# Interface mutations in a nanobody against a DUF1491 domain-containing protein

The target is a DUF1491 domain-containing protein from Alphaproteobacteria; the binder is a nanobody. Residues are numbered sequentially along each chain, not by an antibody scheme.

Target sequence: MSLKAKMIVDIIRWSLERQGIQVYIEHKGDSDAGAIFIKHDKGGGLYDVYHRVNDNNIGKKIQFLKTFKEENLNIFFKKQTDIDGDLWLIEVVSKGFDLHSLFLKQDL

Starting nanobody sequence: QVQLVESGGGLVRPGGSLRLSCAASGSDFSTYAYGWYRQAPGKQRELVARIYPPSITEYADSVKGRFTISRDNAKNAVYLQMNSLKPEDTAVYYCNALVVLSLEPDYWGQGTQVTVSS

This is the structural model for those sequences.
């Protein structure tokens, strides 16, 4: 079973925004097959970053990568977009929200 | 809290059609993604189709092109139109409801039997 990348982004955005969580599309990618990065602004200059690859042979499609400080994160995404201009970058802004547990529960 | 009641199952010959219905009550219908799962004897329950709010759908490869999931917000109902049925589609079909990206538990109906046989 596979959803197009834009559909995954739309599902994430709709689901979080209805819970009062701000979601921003910082980089639009390819609607069909674009890789998806999700950065979770936890406050205090810290970001948890998740990566989804569009590969049905991988068990967990959304995987936690790393916690970044803001300056290191900006450098990381500059490199990623230079490598792949078709990626999606979504920002989720919530200090107390446990996004990691939700991705563990539901693999999109 | 959501209650789900399936209906529309039955006996049908190969190549035939059935339409399953799932009546949802007890909650805000529009906030849930709804899925149809099936379980054949001796097999694990598998996802057949899901519809995410507002109308994004996904299907198991084995049913793509033959089955269609839909929702009717006015009736608080979810449907599975099953065409070109095969003996391999024989199973108990369950309606499922969940809130995407939430710790709220899934909700399940009691199931409706679909039998495809000569």
């Amino acid at each position: 079973m596979s959803l197009k990348a834009k559909m995954i982004v739309d599902i994430i955005r709709w689901s979080l925004e209805r819970q009062g969580i701000q979601v921003y599309i910082e980089h639009k990618g390819d609607s069909d097959a674009g890789a998806i990065f999700i950065k979770h602004d936890k406050g205090g200059g810290l970001y948890d970053v998740y990566h989804r690859v569009n590969d049905n042979n991988i068990g967990k499609k959304i995987q936690f990568l790393k916690t970044f400080k803001e300056e290191n994160l900006n450098i990381f995404f500059k490199k990623q977009t230079d490598i792949d201009g078709d990626l999606w970058l979504i920002e989720v802004v919530s200090k107390g929200f446990d996004l990691h547990s939700l991705f563990l529960k539901q693999d999109l | 809290q959501v209650q789900l009641v399936e209906s529309g199952g039955g006996l049908v010959r190969p190549g035939g059609s059935l339409r399953l219905s799932c009546a949802a009550s007890g909650s805000d219908f529009s906030t849930y993604a709804y899925g149809w799962y099936r379980q054949a004897p001796g097999k694990q329950r598998e996802l057949v189709a899901r519809i995410y709010p507002p109308s994004i759908t996904e299907y198991a490869d084995s049913v793509k092109g033959r089955f269609t999931i839909s929702r009717d917000n006015a009736k608080n109902a979810v449907y599975l139109q099953m065409n070109s049925l095969k003996p391999e589609d024989t199973a108990v079909y369950y309606c499922n409801a969940l809130v995407v990206l939430s710790l709220e538990p899934d909700y399940w109906g009691q199931g409706t039997q679909v039998t495809v046989s000569s």

No binding measurement stands behind anything below: the structures and the effects of every mutation are computed.

## Leu101→Ser

Leu101 sits in CDR3 of the starting nanobody, the first incumbent. Its side chain lies against target residues Ile12, Ser15, Leu16, Leu102 and Phe103, while its backbone hydrogen-bonds to Gln19 and Gln106. The mutant is predicted to bind far worse, and the incumbent stays. No reliable placement emerges for it, so new contacts cannot be described. Serine is small and polar, and probably cannot replace leucine's hydrophobic contacts.

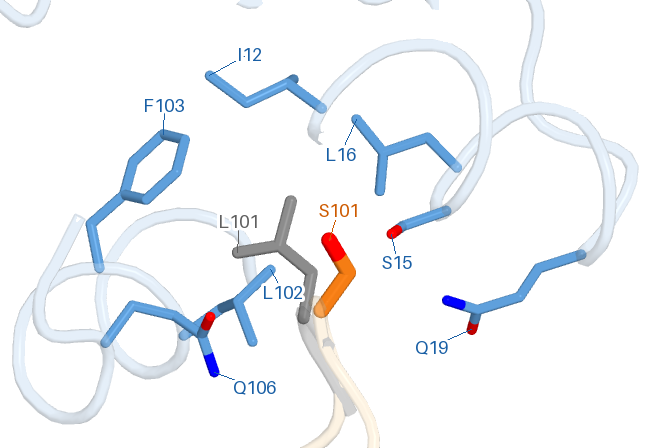
Close-up of Leu101→Ser, with the old side chain in gray, the new one in orange and target residues including Ile12, Leu16, Leu102 and Phe103 in blue. Only one of the repeated predictions is pictured each time, with dashes for its possible hydrogen bonds; a bond that most other predictions lack is treated as absent in the text.

## Tyr52→Phe with Val100→Leu

In the incumbent, Tyr52 of CDR2 touches target residues Leu3 and Ile11, and Val100 of CDR3 touches Ser15 and Leu108. Together the two mutations are predicted to weaken binding greatly, so neither is kept. The mutant has no dependable predicted placement. Both changes are chemically modest, one removing a hydroxyl and the other enlarging a hydrophobic side chain, and the contacts do not explain so large an effect.

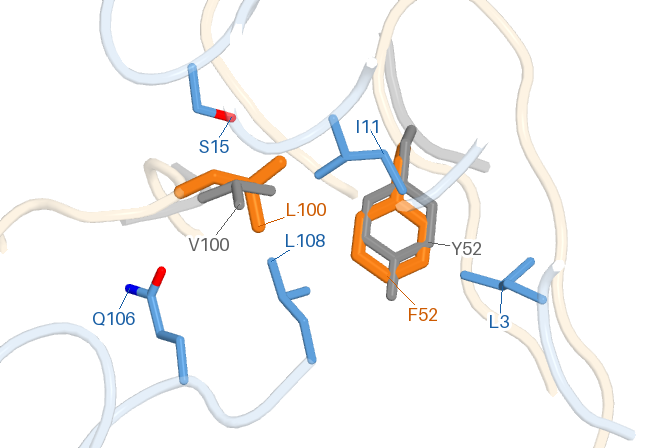
Close-up of Tyr52→Phe and Val100→Leu, with target residues Leu3, Ile11, Ser15, Gln106 and Leu108.

## Glu58→Lys with Leu101→Ile

Glu58, in CDR2, lies against target residues Met1 and Leu3; Leu101 has the central contacts already described. This mutant is predicted to bind worse than the incumbent, which remains in place. Lys58 keeps its old contacts and adds Leu108, including a hydrogen bond to that residue's backbone. Nanobody Arg50 also gains a salt bridge with target Asp107. Ile101, however, no longer touches Ser15 or Leu16 with its side chain, and Ser102 loses its backbone hydrogen bond to Lys105. The added polar contacts perhaps fail to offset these losses.

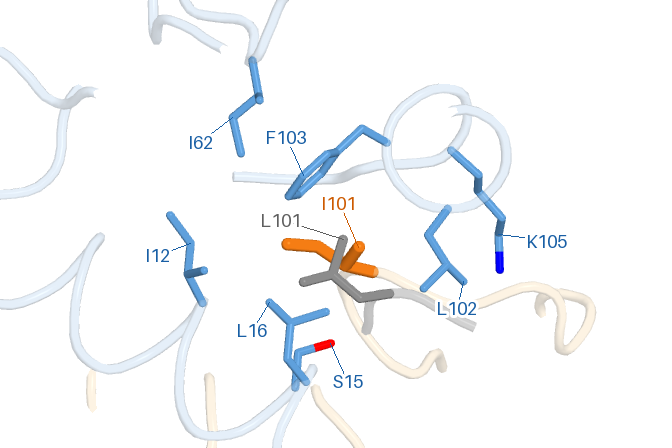
Close-up of Leu101→Ile, with target residues including Ile12, Ser15, Leu16, Leu102 and Phe103.

## Leu98→Gln

Leu98 lies at the start of the CDR3 contact stretch and only grazes target residue Gln106. Replacing it with glutamine is predicted to strengthen binding, and the mutant becomes the incumbent. Gln98 forms a hydrogen bond with Gln106. Elsewhere, Arg50 gains a salt bridge with Asp107, Tyr52 reaches Leu108, and Leu101 touches Gln106. A likely reason is that a polar side chain suits a polar neighbor better than leucine does.

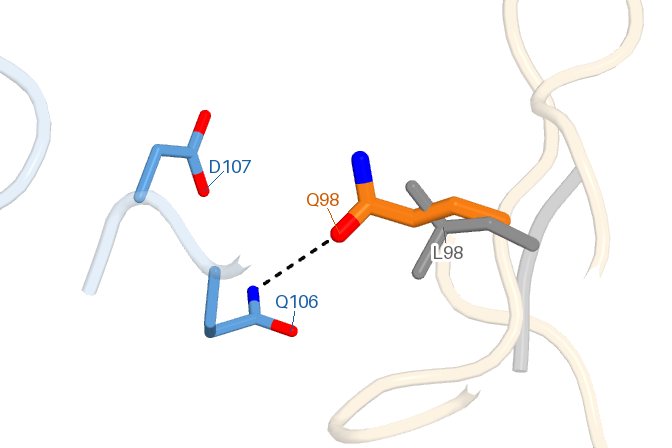
Close-up of Leu98→Gln, with target residues Gln106 and Asp107.

## Ser102→Asn with Pro105→Val

Ser102 in CDR3 holds target residue Lys105 through a backbone hydrogen bond, whereas Pro105, later in the loop, has no steady target contact. The double mutant is predicted to bind about as well as the incumbent, which is retained. Asn102 preserves the backbone bond and adds a side-chain hydrogen bond to target Gln19; Val105 still makes no steady contact. The extra hydrogen bond apparently brings little net gain in this pairing.

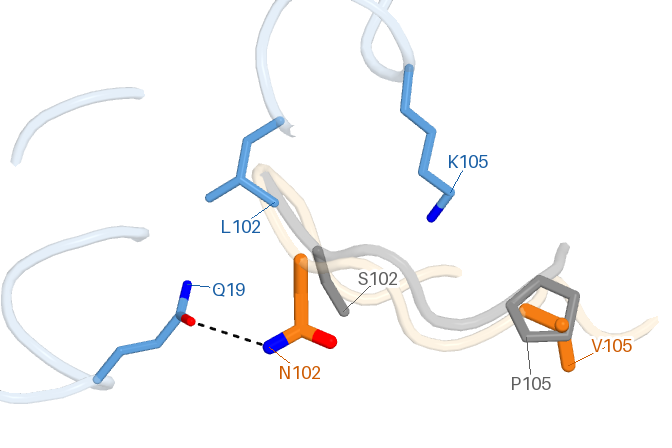
Close-up of Ser102→Asn and Pro105→Val, with target residues Gln19, Leu102 and Lys105.

## Leu101→Ile

Here the change at Leu101 is made alone. In the current incumbent, this residue touches target residues Ile12, Ser15, Leu16, Leu102, Phe103 and Gln106, with backbone hydrogen bonds to Gln19 and Gln106. Isoleucine is predicted to weaken binding, and the incumbent is unchanged. All of the residue's own listed contacts survive, but the hydrogen bond between Gln98 and Gln106 disappears. Isoleucine matches leucine in size and polarity but branches differently, so shape may matter here.

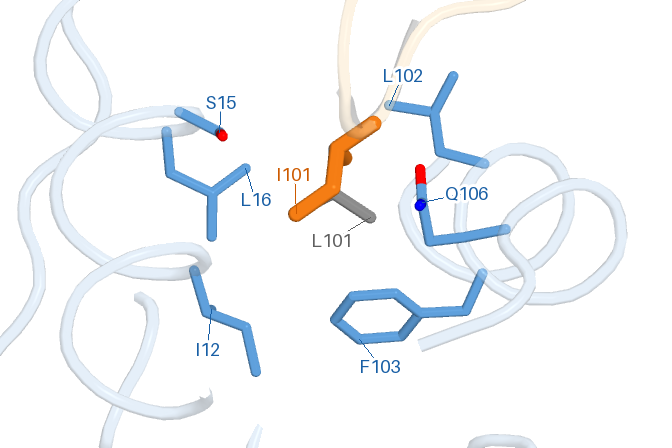
Close-up of Leu101→Ile, with target residues Ile12, Ser15, Leu16, Leu102, Phe103 and Gln106.

## Thr57→Met with Tyr59→Pro

Both residues belong to the CDR2 region at the edge of the interface. Thr57 comes just within reach of target Leu3, and Tyr59 makes slight contact with Met1 and Ser2. The pair is predicted to bind worse, so the incumbent holds. Met57 gains nothing substantial, and Pro59 retains only a marginal contact with Met1. These small differences do not clearly explain the result.

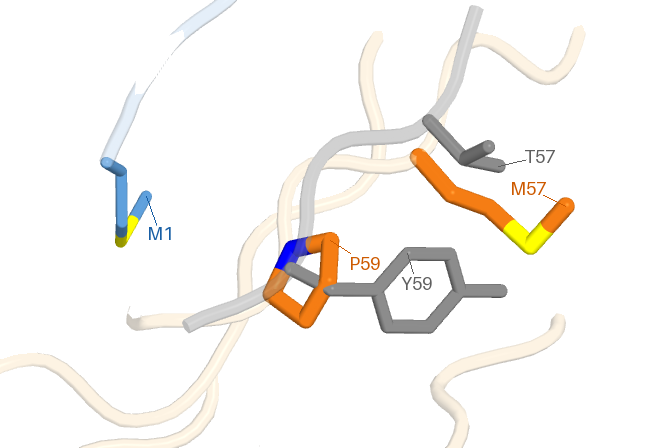
Close-up of Thr57→Met and Tyr59→Pro, with target residue Met1.

## Val100→Ala with Ser102→Val

In the incumbent's CDR3, Val100 touches target residue Ser15, and Ser102 makes its backbone hydrogen bond to Lys105. A large loss of binding is predicted for the double mutant, which is set aside. Its placement on the target is too uncertain to give new contacts. Alanine offers less hydrophobic surface than valine, which may contribute, but the two effects cannot be separated.

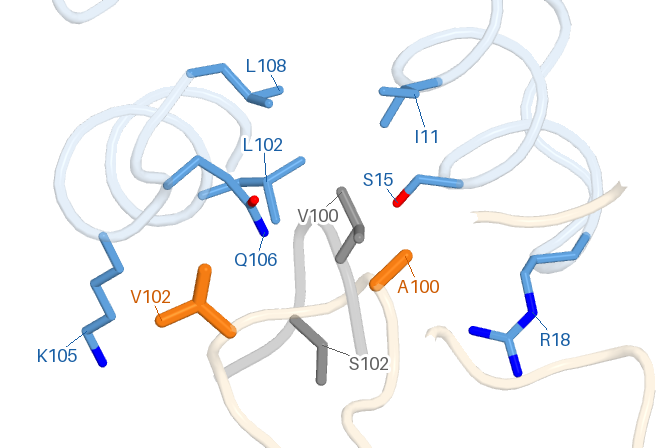
Close-up of Val100→Ala and Ser102→Val, with target residues including Ile11, Ser15, Lys105 and Gln106.

## Thr31→Glu with Leu103→Gln

Thr31, in CDR1, rests against target residue Arg18. Leu103, in CDR3, touches Ser101 and Leu102. Predicted binding is essentially level with the incumbent, and neither mutation is carried forward. Glu31 forms a salt bridge with Arg18, as its opposite charge allows, while Gln103 keeps Leu102 but loses Ser101. Val100 also reaches Gln106. Gains and losses may roughly cancel, though the pairing hides each share.

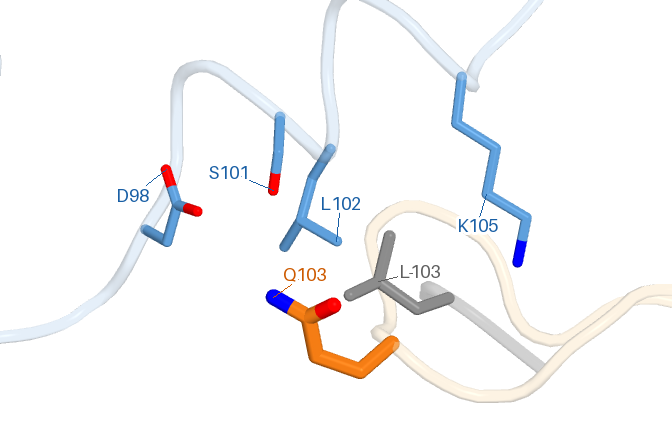
Close-up of Leu103→Gln, with target residues Asp98, Ser101, Leu102 and Lys105.

## Ile56→Arg with Leu101→Asn

Ile56 of CDR2 touches target residues Met7 and Ile11, while Leu101 keeps its broad hydrophobic contacts and two backbone hydrogen bonds. The double mutant is predicted to bind far worse than the incumbent, which stays. The nanobody now sits differently on the target: Arg56 contacts Asp98 and His100, with a salt bridge to Asp98, and Asn101 merely skims Gln19 and Gly20. Swapping two hydrophobic side chains for polar ones probably undermines the original placement.

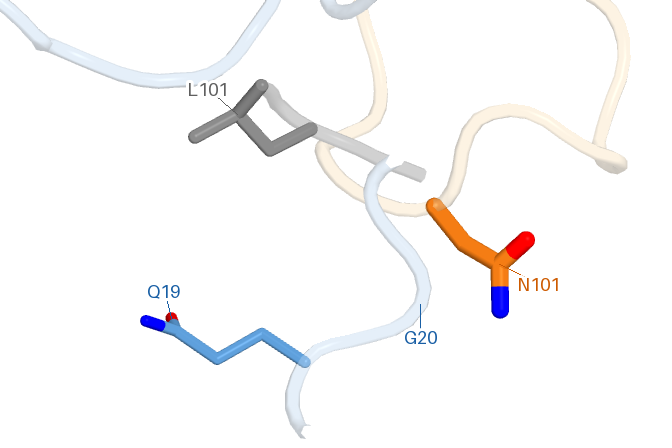
Close-up of Leu101→Asn, with the old binder laid onto the new pose and target residues Gln19 and Gly20.

## Leu101→Lys with Leu103→Ile

Both leucines are in CDR3: Leu101 at its central site, and Leu103 against target residues Ser101 and Leu102. The combination is predicted to weaken binding severely, leaving the incumbent in place. No trustworthy arrangement of the mutant is available. A charged lysine is likely a poor substitute for leucine among hydrophobic target residues, although the change at 103 may also contribute.

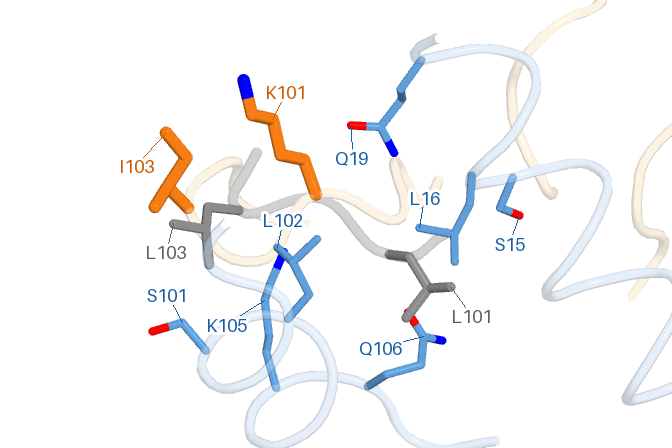
Close-up of Leu101→Lys and Leu103→Ile, with the mutant laid onto the earlier design's pose and target residues including Ser15, Leu16, Leu102 and Gln106.

## Tyr52→Val with Ile56→Val

These CDR2 residues lie side by side on the target, Tyr52 touching Leu3, Ile11 and Leu108, and Ile56 touching Met7 and Ile11. The mutant is predicted to bind worse and is not adopted. Val52 retains only Ile11, whereas Val56 keeps both contacts and adds Leu3. Nanobody Pro54 gains Asp10 and Trp14, and Val100 gains Gln106, but Arg50 loses its salt bridge with Asp107 and Leu101 its backbone bond to Gln106. The smaller side chain at 52 may cover too little of the target.

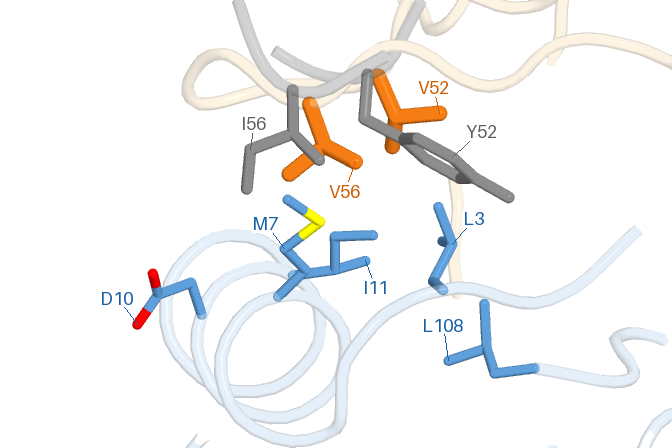
Close-up of Tyr52→Val and Ile56→Val, with target residues Leu3, Met7, Asp10, Ile11 and Leu108.

## Glu58→Leu with Val100→Ile

Glu58 in CDR2 lies against target residues Met1 and Leu3, and Val100 in CDR3 against Ser15. Together, these mutations are predicted to improve binding, and the double mutant takes over as incumbent. Leu58 keeps its two contacts and adds Ser2; Ile100 keeps Ser15 and adds Gln106. The salt bridge between Arg50 and Asp107 is lost. Greater hydrophobic contact may compensate, but the credit cannot be divided between the two changes.

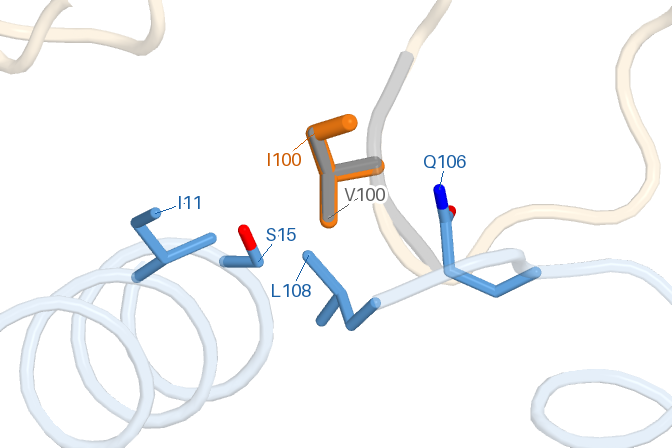
Close-up of Val100→Ile, with target residues Ile11, Ser15, Gln106 and Leu108.

## Tyr52→Ile

Tyr52 still touches target residues Leu3, Ile11 and Leu108 from CDR2. Isoleucine at this position is predicted to bind worse, and the incumbent keeps tyrosine. Ile52 contacts only Ile11. Pro54 gains Trp14, but Leu58 loses Ser2. As the only mutation here, it suggests that tyrosine's larger aromatic side chain is useful for spanning several hydrophobic target residues.

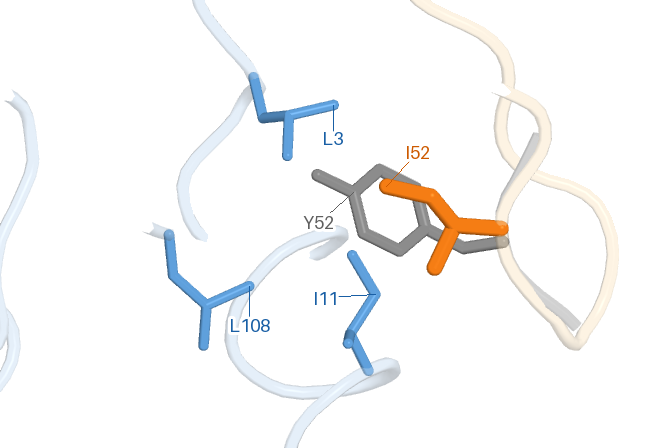
Close-up of Tyr52→Ile, with target residues Leu3, Ile11 and Leu108.

## Gln98→Leu with Ile100→Val

In the incumbent, Gln98 hydrogen-bonds to target residue Gln106, which Ile100 also touches along with Ser15. The double mutant is predicted to bind worse, so both CDR3 residues remain. Leu98 makes only marginal contact with Gln106, and Val100 touches Ile11 and Ser15 but not Gln106. Pro54 gains Trp14. Weaker engagement of Gln106 is a plausible reason, with the two contributions unresolved.

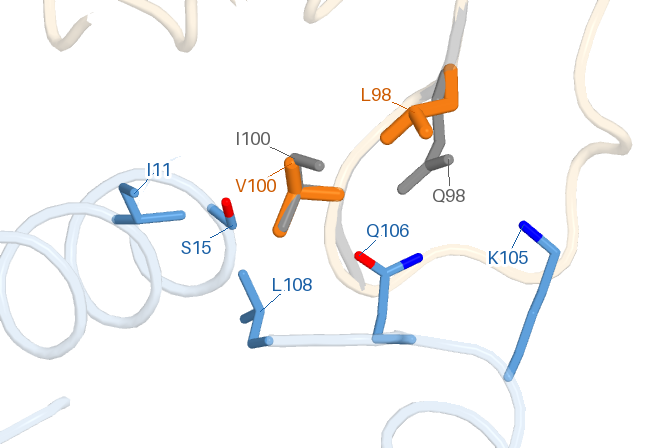
Close-up of Gln98→Leu and Ile100→Val, with target residues including Ile11, Ser15, Gln106 and Leu108.

## Gln98→Asn with Leu103→Ala

This pair alters the Gln98 hydrogen bond to target Gln106 and the contact between Leu103 and target Leu102. Predicted binding weakens, and the incumbent is retained. Asn98 scarcely meets Gln106, and Ala103 is only marginally in touch with Leu102 and Lys105. Both new side chains are shorter than the old ones, which probably costs contact at one site or both.

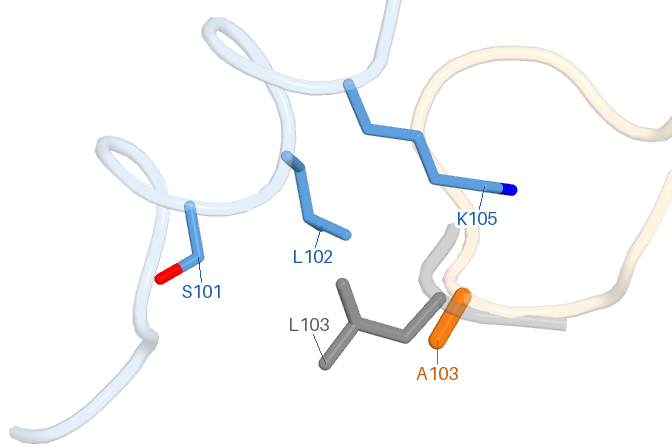
Close-up of Leu103→Ala, with target residues Ser101, Leu102 and Lys105.

## Thr31→Ile with Pro54→Leu

Thr31 in CDR1 rests against target residue Arg18, and Pro54 in CDR2 lies at the margin of Trp14. The double mutant is predicted to bind better and becomes the incumbent. Ile31 still touches Arg18, while Leu54 makes firm contact with Asp10 and Trp14. More hydrophobic surface near Trp14 is a likely benefit, although the contribution of Ile31 remains unknown.

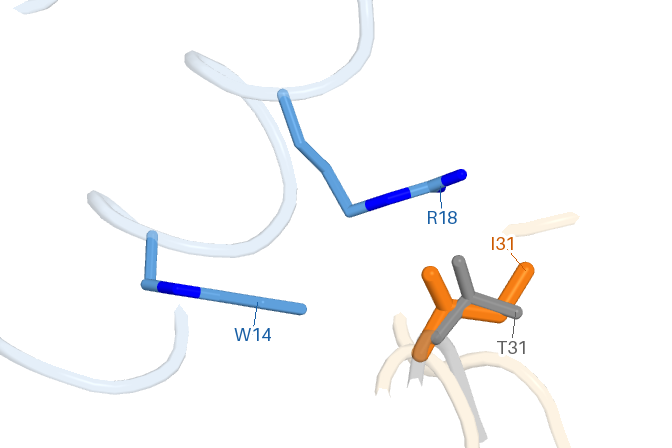
Close-up of Thr31→Ile, with target residues Trp14 and Arg18.

## Ser102→Leu with Leu103→Glu

Ser102 makes its backbone hydrogen bond to target Lys105, and Leu103 touches Ser101 and Leu102. The mutant is predicted to bind worse; the incumbent stays. Leu102 preserves the backbone bond. Glu103 keeps Leu102 of the target, adds a hydrogen bond to Ser101 and forms a salt bridge with Lys105. Yet Gln98 loses its hydrogen bond to Gln106, and Ile100 loses contact with that same residue. These losses may outweigh the new polar contacts.

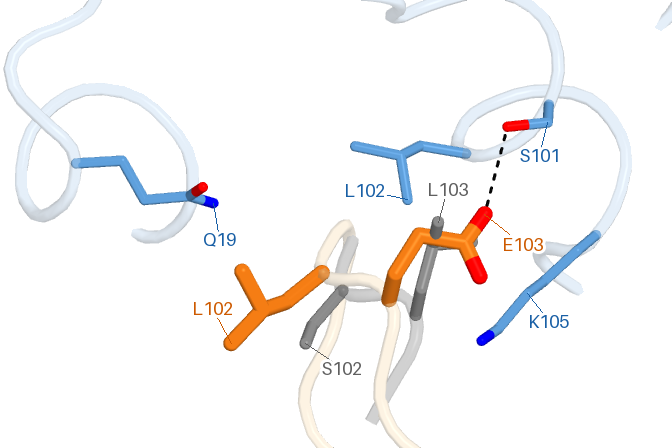
Close-up of Ser102→Leu and Leu103→Glu, with target residues Gln19, Ser101, Leu102 and Lys105.

## Ile100→Asn

Ile100 in CDR3 now touches target residues Ile11, Ser15 and Gln106. Asparagine is predicted to weaken binding, so isoleucine stays. Asn100 keeps Ile11 and Gln106 but loses Ser15. Ile31 gains Trp14, while Gln98 loses its hydrogen bond to Gln106 and Leu101 its contact with Leu102. A polar side chain probably suits this partly hydrophobic site less well.

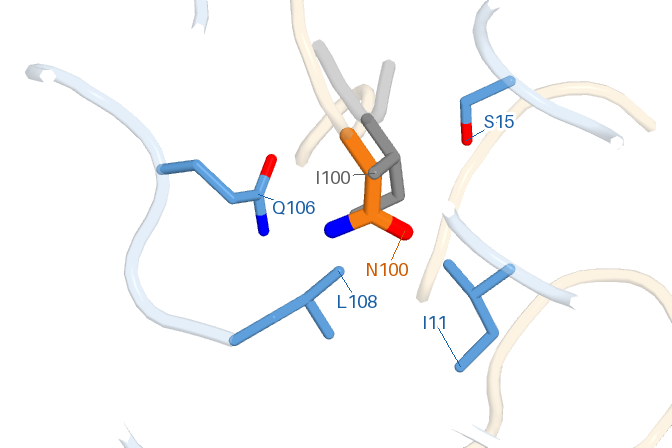
Close-up of Ile100→Asn, with target residues Ile11, Ser15, Gln106 and Leu108.

## The overall best design

The best design is the incumbent carrying Thr31→Ile, Pro54→Leu, Glu58→Leu, Leu98→Gln and Val100→Ile. It is predicted to bind far better than the starting nanobody.

Final nanobody sequence: QVQLVESGGGLVRPGGSLRLSCAASGSDFSIYAYGWYRQAPGKQRELVARIYPLSITLYADSVKGRFTISRDNAKNAVYLQMNSLKPEDTAVYYCNAQVILSLEPDYWGQGTQVTVSS

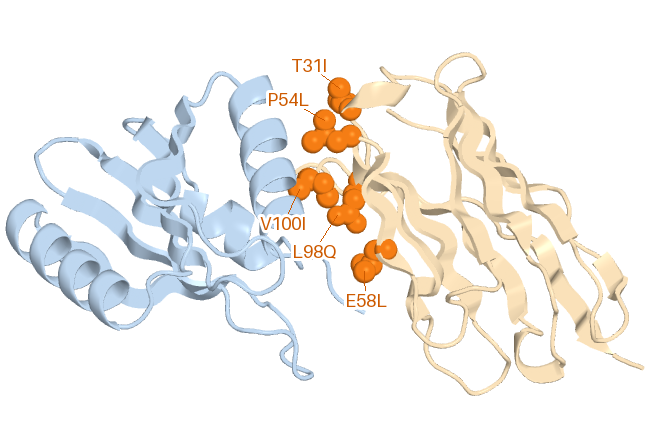
The whole final complex, with the target in pale blue, the nanobody in pale orange and the side chains that differ from the start as orange spheres.

## What this target wants from a binder

The predictions favor a hydrophobic CDR3 center. Leucine at 101 is the clearest requirement: serine alone is far worse and isoleucine alone is worse, while asparagine and lysine appear only in far worse pairs. At 100, isoleucine is favored over asparagine; its advantage over valine is less certain because other mutations accompany those comparisons.

At 98, glutamine is favored for its hydrogen bond to target Gln106. Leucine is worse when tested alone, and asparagine appears in a worse pair. Position 102 mainly contributes its backbone bond to Lys105, and its best side chain is unresolved. Leucine at 103 is a reasonable choice, but no mutation there is tested alone.

In CDR2, tyrosine at 52 is favored over isoleucine for contact with Leu3, Ile11 and Leu108. A hydrophobic residue at 56 fits Met7 and Ile11, while leucines at 54 and 58 are promising but come from paired changes. At 31, isoleucine shares in an improvement and glutamate in a neutral pair, so the preference is open.

The main things to avoid are polar or charged replacements at 101, loss of the aromatic side chain at 52 to isoleucine, and assuming that a new salt bridge or hydrogen bond will repay lost contacts elsewhere.